User: What surface of the target does this nanobody cover? The target is barstar, the barnase inhibitor, from Sharpea.

Target sequence: MMNTYYLDLTSCKEKQDLYKLFEALPAEVHPDNLDALYDMLTSITQETKLIINNYEGYQACYPEYFNVFIELCKDAQNNNNLLDIHFLQ

Starting nanobody: QVQLVESGGGLVQAEGSLRLSCLVSGDIDGLYFVGWYRQAPGKQREFVARITSRGNTNYADSVRGRFTISKDNSKKTLYLQMGSLQPEDTAVYYCRLLSDGIYWGQGTQVTVSS

Folding the sequences together gives this model.
Amino acid sequence: MMNTYYLDLTSCKEKQDLYKLFEALPAEVHPDNLDALYDMLTSITQETKLIINNYEGYQACYPEYFNVFIELCKDAQNNNNLLDIHFLQ
Amino acid sequence: QVQLVESGGGLVQAEGSLRLSCLVSGDIDGLYFVGWYRQAPGKQREFVARITSRGNTNYADSVRGRFTISKDNSKKTLYLQMGSLQPEDTAVYYCRLLSDGIYWGQGTQVTVSS
């Protein structure tokens, strides 16, 4: 069974708001930092597709942190073949 | 303000060993998400190993079983113990830190002779 989640970055006021998006995922602990997010993503045991969209605003506000987030997603996919992450414009 | 400085590279014979160090300096509160990458001549930079703040480790298939990543948070130092080295491991090795941005060291040359 594949689960698809849409993570919408339309409204972004703070750098940390990125982590609120992942509250929609079924997890016992919701991440508030990079290590916790990586651990959550690599612990997913069901086929999961994440679609990250409407990120232009966040990227404009926090371009360097958004680049860190992208790299983290790449790392997580490399360590969890059940995870498929897409960035849509 | 954050700086990463690699050391420990050099010339070694095949089947030999080297230990790389990466000293992280600047205004940070520990080692977050750190790893080693390498770039051979004419190739793209590739992942070698990473370690999380909780101590979870990951390795590229090409080095699994031969390389060991570790860290010492009190010394803000990341290590890569490289064993059973082969000529194919010849590359410039870089440490990387993910924090408020992406930080790279300047690299250290590892050359493995046959």

Expert: It covers a mostly helical face, where the target's acidic D35, D39, E71 and D75 lie among L34, Y38 and V68. Numbering runs sequentially along each chain, with no antibody scheme. All structures and effects on binding here are computed, not measured. Every replacement is in the binder, and each variant is compared with the baseline, the best design so far.

User: Consider S53T with I102P. In CDR2, S53 hydrogen-bonds to the target's D35 through side chain and backbone; in CDR3, I102 rests against the target's N67, V68 and E71. Does the pair raise, lower or preserve binding?

Expert: It lowers predicted binding sharply, and no reliable pose emerges. Threonine adds a branch beside the hydroxyl and proline constrains the backbone; either could spoil the fit.

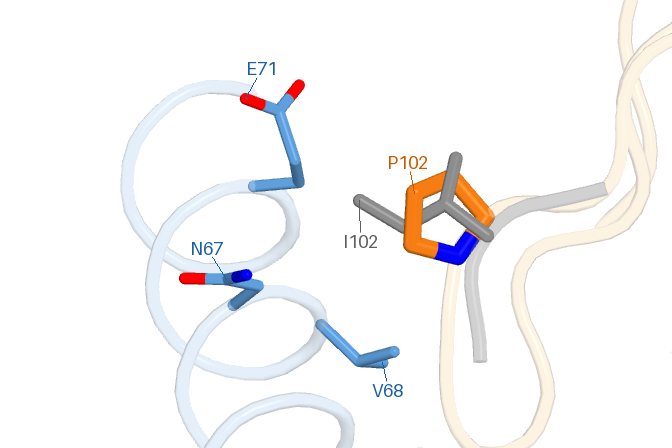
I102P by the target's N67, V68 and E71, with the variant overlaid on the earlier pose (old side chain gray, new orange, target residues blue). Dashes in these pictures mark polar contacts in a single prediction; the description keeps to bonds found in a majority of the models.

User: How do Y32F, N58D and R96K together change affinity? Y32 in CDR1 grazes the target's D35, N58 in CDR2 hydrogen-bonds to its Y38, and R96 in CDR3 forms salt bridges with its E71 and D75.

Expert: They probably lower it, and the modelled placement becomes uncertain. Lysine keeps the charge but may not span two carboxylates as arginine does, though any of the three could be responsible.

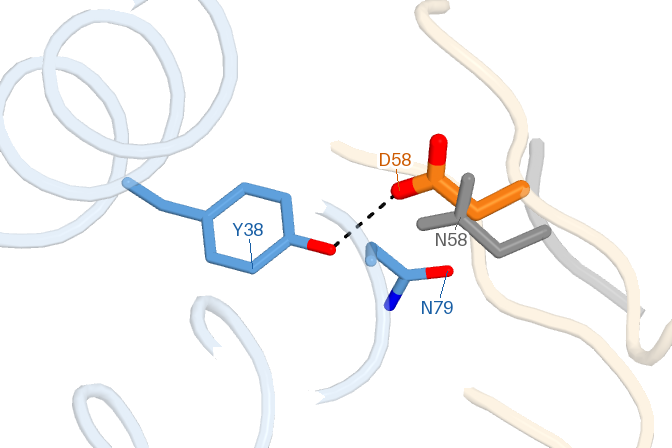
N58D beside the target's Y38 and N79.

User: Would R96M alone, replacing that bridge to the target's E71 and D75, make the binder better?

Expert: Probably not; it looks far worse, with no dependable pose. Methionine is long but neutral, which suggests that these two acids need a positive partner here.

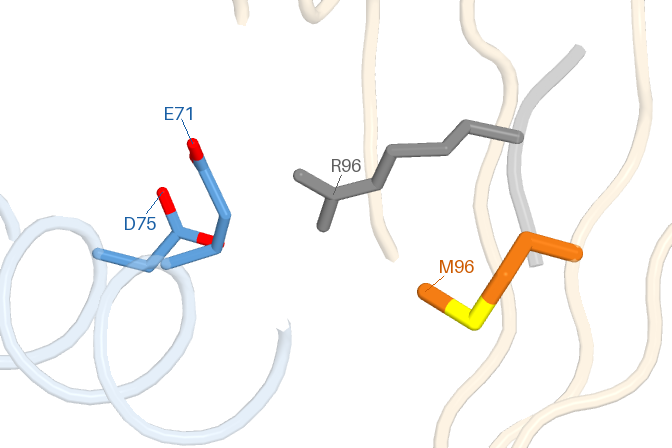
R96M facing the target's E71 and D75.

User: In CDR3, S99 brushes the target's L34, Y65 and V68, and D100 its K15, E64, Y65 and V68. Is S99E with D100L an improvement or a regression?

Expert: A large predicted regression, leaving the binding mode unresolved. Such light contacts explain little; the replacements might alter the loop's shape.

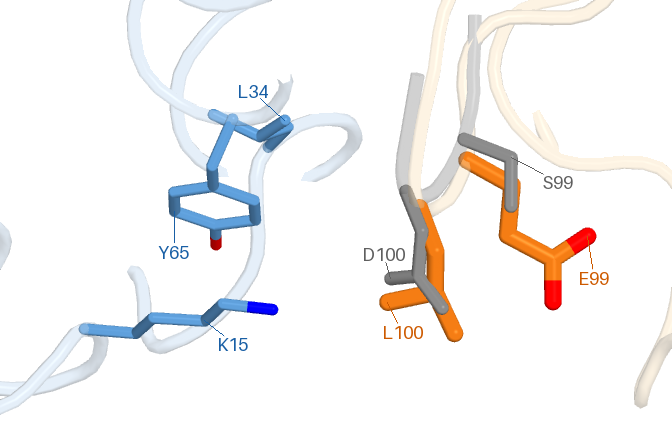
S99E and D100L near the target's K15, L34 and Y65.

User: Would I102F strengthen the grip where isoleucine meets the target's N67, V68 and E71?

Expert: No, the predicted grip weakens greatly, and the binder has no convincing placement. Phenylalanine is also hydrophobic, so its broad ring is probably the wrong shape for this spot.

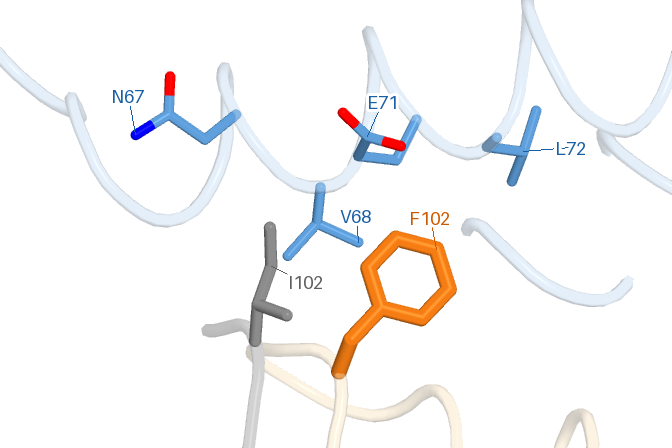
I102F against the target's N67, V68, E71 and L72.

User: Before I order F33M, R50N and N56A together, do they hurt binding? F33 in CDR1 lies against the target's Y38 and D75. In CDR2, R50 forms a salt bridge with that D75, and N56 skims the target's D39.

Expert: No, the prediction is essentially neutral, so the baseline stays. M33 keeps the target's Y38, N50 only grazes the surface, and A56 makes no lasting contact. The binder's framework Y37 gains a hydrogen bond to D75, perhaps offsetting the lost bridge.

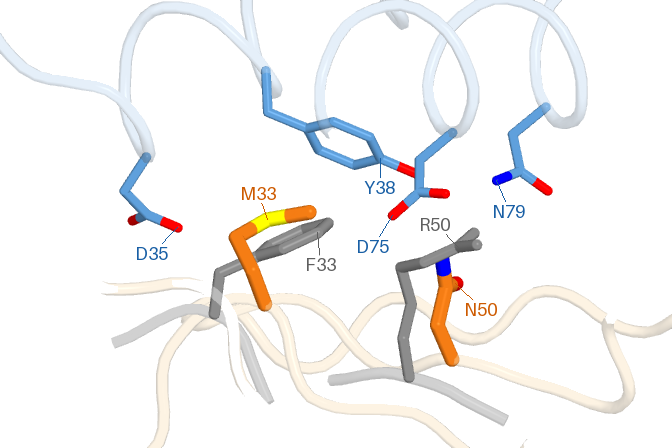
F33M and R50N near the target's D35, Y38, D75 and N79.

User: Consider S53T, R96Y and I102H. The original residues respectively engage the target's D35, its E71 and D75, and its N67, V68 and E71. Does binding rise, fall or hold?

Expert: It falls steeply in the prediction, without a trustworthy pose. Losing the charge at 96 and putting a ring at 102 both echo earlier losses, so S53T cannot be judged separately.

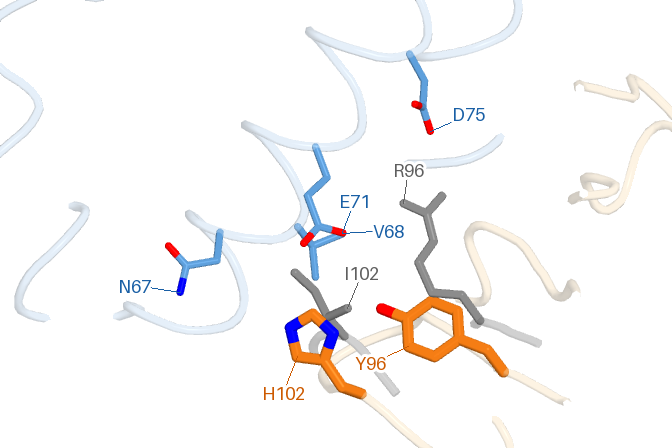
R96Y and I102H by the target's N67, V68, E71 and D75.

User: L31 in CDR1 has no stable contact with the target. How does L31S change affinity?

Expert: It probably raises it, and this variant becomes the baseline. S31 nestles against the target's loop residue N33 and hydrogen-bonds to it. A small hydroxyl seems to suit this polar edge, where leucine offers no hydrogen bond.

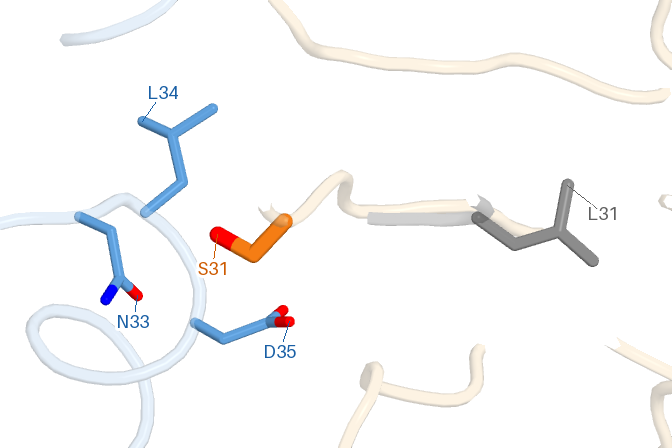
L31S by the target's N33, L34 and D35, with the old binder overlaid on the new pose.

User: Would F33L make the binder better? The phenylalanine touches the target's Y38 and D75.

Expert: Probably not; predicted binding looks unchanged, and the baseline keeps F33. Leucine holds the Y38 contact but gives up D75, while the binder's L98 loses the target's V68. As with methionine, covering Y38 apparently needs no aromatic ring.

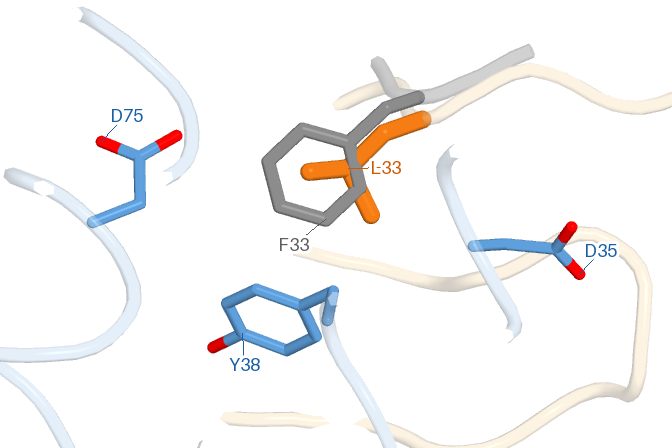
F33L near the target's D35, Y38 and D75.

User: S53 bonds to the target's D35, L98 in CDR3 sits on its V68, E71 and L72, and S99 lightly meets its L34, Y65 and V68. Are S53Y, L98K and S99V together an improvement or a regression?

Expert: A severe predicted regression, with no clear docking position. Tyrosine may crowd D35, or lysine may bring charge onto a hydrophobic patch, but the causes are not separable.

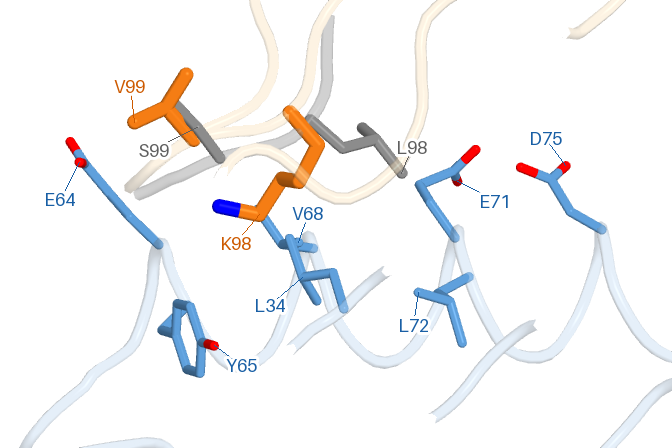
L98K and S99V near the target's L34, Y65, V68, E71 and L72, with the variant overlaid on the earlier pose.

User: Would S31R strengthen the grip? The serine touches and hydrogen-bonds to the target's N33.

Expert: No, it weakens the modelled grip. Arginine still leans on N33 but loses the hydrogen bond. Despite the acids nearby, a short, well-placed hydroxyl seems more useful than a long positive side chain.

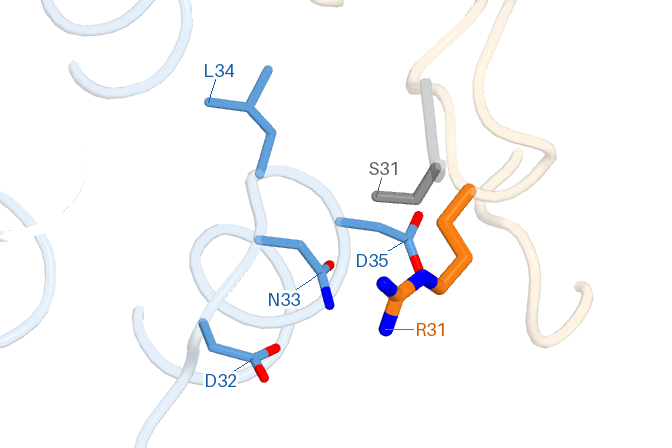
S31R beside the target's D32, N33, L34 and D35.

User: Before I put I102V on the order sheet, does trimming the side chain that meets the target's N67, V68 and E71 hurt binding?

Expert: Yes, predicted binding suffers badly. Valine retains only V68. It is just one carbon smaller, so isoleucine's extra reach toward N67 and E71 probably matters.

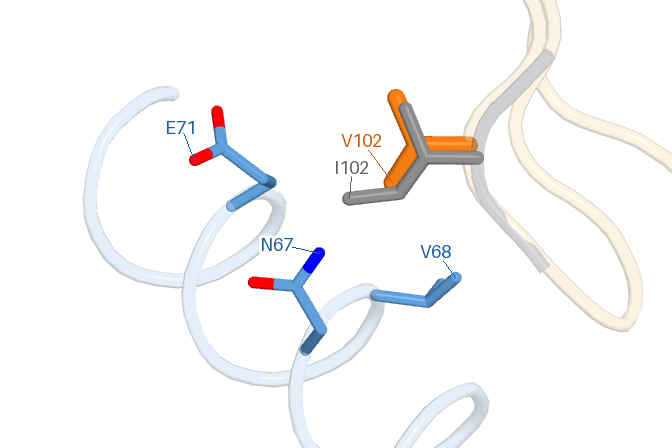
I102V by the target's N67, V68 and E71.

User: Consider L98V, where leucine contacts the target's V68, E71 and L72. Does it raise, lower or preserve binding?

Expert: It lowers computed binding greatly, and the pose becomes unreliable. Valine is shorter and branches nearer the backbone, so it may fail to fill the space against the helix.

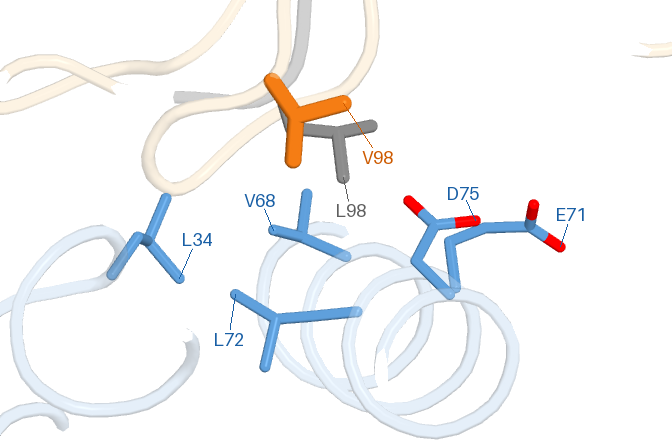
L98V near the target's L34, V68, E71, L72 and D75, with the variant overlaid on the earlier pose.

User: How does N56H with I102L change affinity? N56 grazes the target's D39, and I102 covers its N67, V68 and E71.

Expert: It probably lowers it a great deal; no pose is well supported. Leucine matches isoleucine in size but branches differently, which would fit a strict shape requirement at 102, although histidine could also contribute.

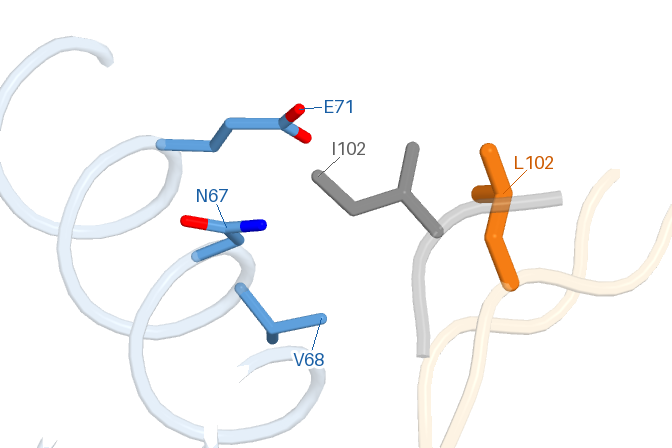
I102L against the target's N67, V68 and E71.

User: Would F33L, N56R and N58D together make the binder better? F33 touches the target's Y38 and D75, N56 skims its D39, and N58 hydrogen-bonds to its Y38 and rests on its N79.

Expert: Probably, yes, and all three enter the baseline. R56 forms a salt bridge with the target's D39 and a hydrogen bond with its T42. D58 hydrogen-bonds to both Y38 and N79, and L33 stays on Y38. The binder's S31 and R54 gain bonds to the target's D35, while L98 loses V68. Since F33L alone looks neutral, the CDR2 pair is the likelier source. Aspartate at 58 evidently can fit, despite appearing in an earlier loss.

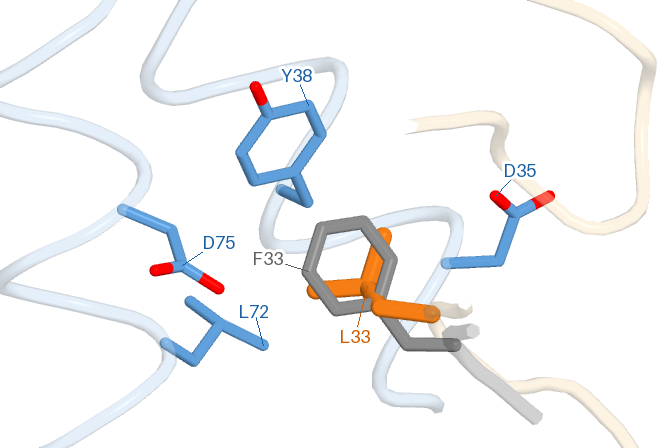
F33L near the target's D35, Y38, L72 and D75.

User: S31 now bonds to the target's N33 and the backbone of its L34 and D35. D58 bonds to its Y38 and N79, and S99 brushes its L34, Y65 and V68. Is the S31M, D58L, S99Y variant an improvement or a regression?

Expert: A large predicted regression. M31 and L58 still touch N33 and N79 respectively, but without hydrogen bonds, and Y99 remains peripheral. The binder's R54 also loses its salt bridge to the target's D35. Stripping polar partners from two sites is a plausible cause.

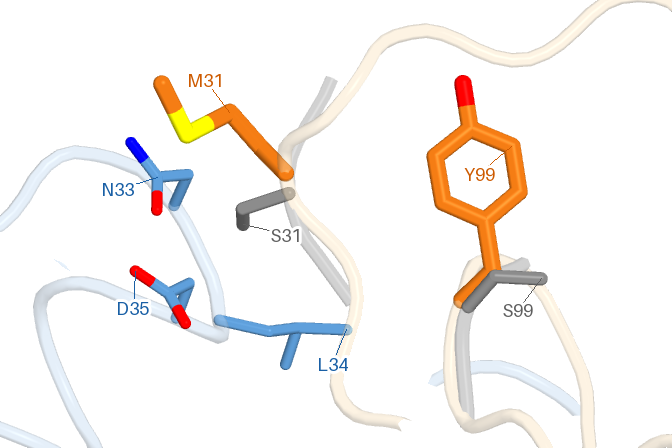
S31M and S99Y, with the target's N33, L34 and D35.

User: Would G30S in CDR1 with G55D in CDR2 strengthen the grip? Neither glycine touches the target consistently.

Expert: Yes, predicted binding strengthens, and both are carried forward. Neither new residue makes a steady contact, and the binder's R54 loses its salt bridge to the target's D39, so contacts do not explain the gain. Replacing glycines may steady the loops, but that is conjecture.

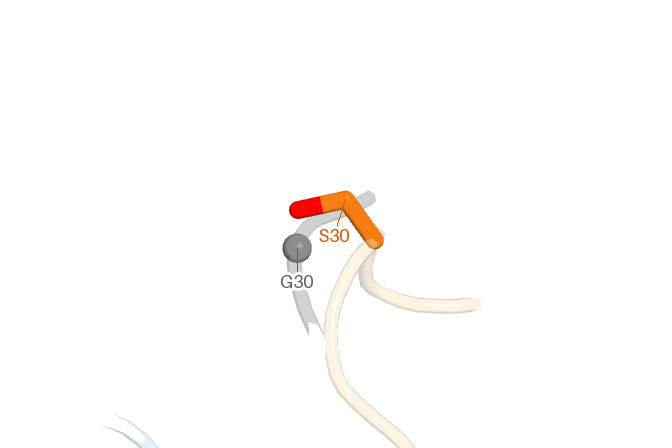
G30S, with no target residue close enough to be drawn.

User: Before I order T52P with R56Q, does the pair hurt binding? In CDR2, T52 hydrogen-bonds to the target's D35 and lies against its Y38, while R56 pairs with its D39.

Expert: Yes, modelled binding suffers heavily. P52 keeps Y38 but loses the hydrogen bond, and Q56 drops out of steady contact. The binder's R54 also lets go of D35, though L33 picks up the target's L72. Weakened pairing with both aspartates probably outweighs that addition.

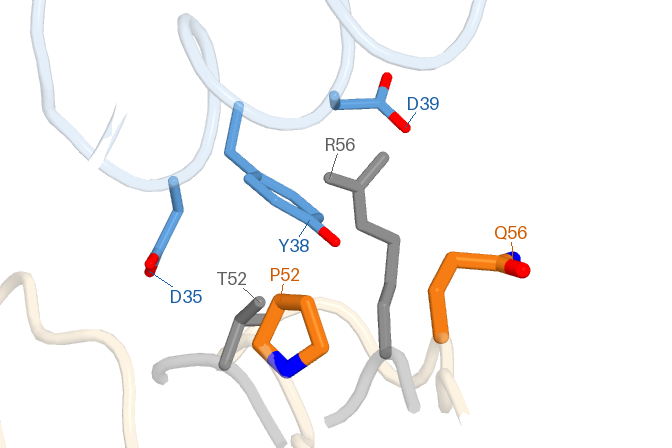
T52P and R56Q by the target's D35, Y38 and D39.

User: Which design is best overall, and what does this target want?

Expert: The best carries G30S, L31S, F33L, G55D, N56R and N58D. It is predicted to bind far better than the start, with a confidently modelled interface.

Final nanobody: QVQLVESGGGLVQAEGSLRLSCLVSGDIDSSYLVGWYRQAPGKQREFVARITSRDRTDYADSVRGRFTISKDNSKKTLYLQMGSLQPEDTAVYYCRLLSDGIYWGQGTQVTVSS

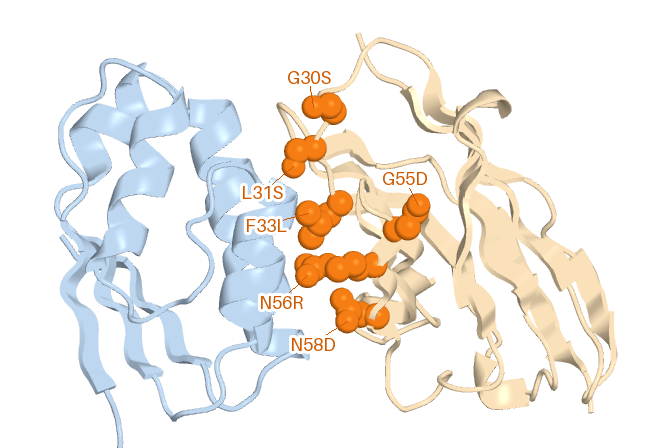
The whole final complex, with the target pale blue, the binder pale orange and side chains that differ from the start as orange spheres.

The predictions favor arginines facing the target's acids: the binder's R96 at E71 and D75, R56 at D39, and R54 at D35. The binder's R50 also pairs with D75 but appears more negotiable. They favor short polar side chains for hydrogen bonding, with the binder's S31 at the target's N33 and adjoining backbone, T52 and S53 at D35, and D58 at Y38 and N79.

Binder position 33 accepts several hydrophobic side chains against the target's Y38, whereas L98 and I102 seem to need their particular shapes along the helix bearing V68 and E71. The predictions argue against shortening either, putting a ring at 102, removing the charge at 96, or trading the serine at 31 for a long side chain.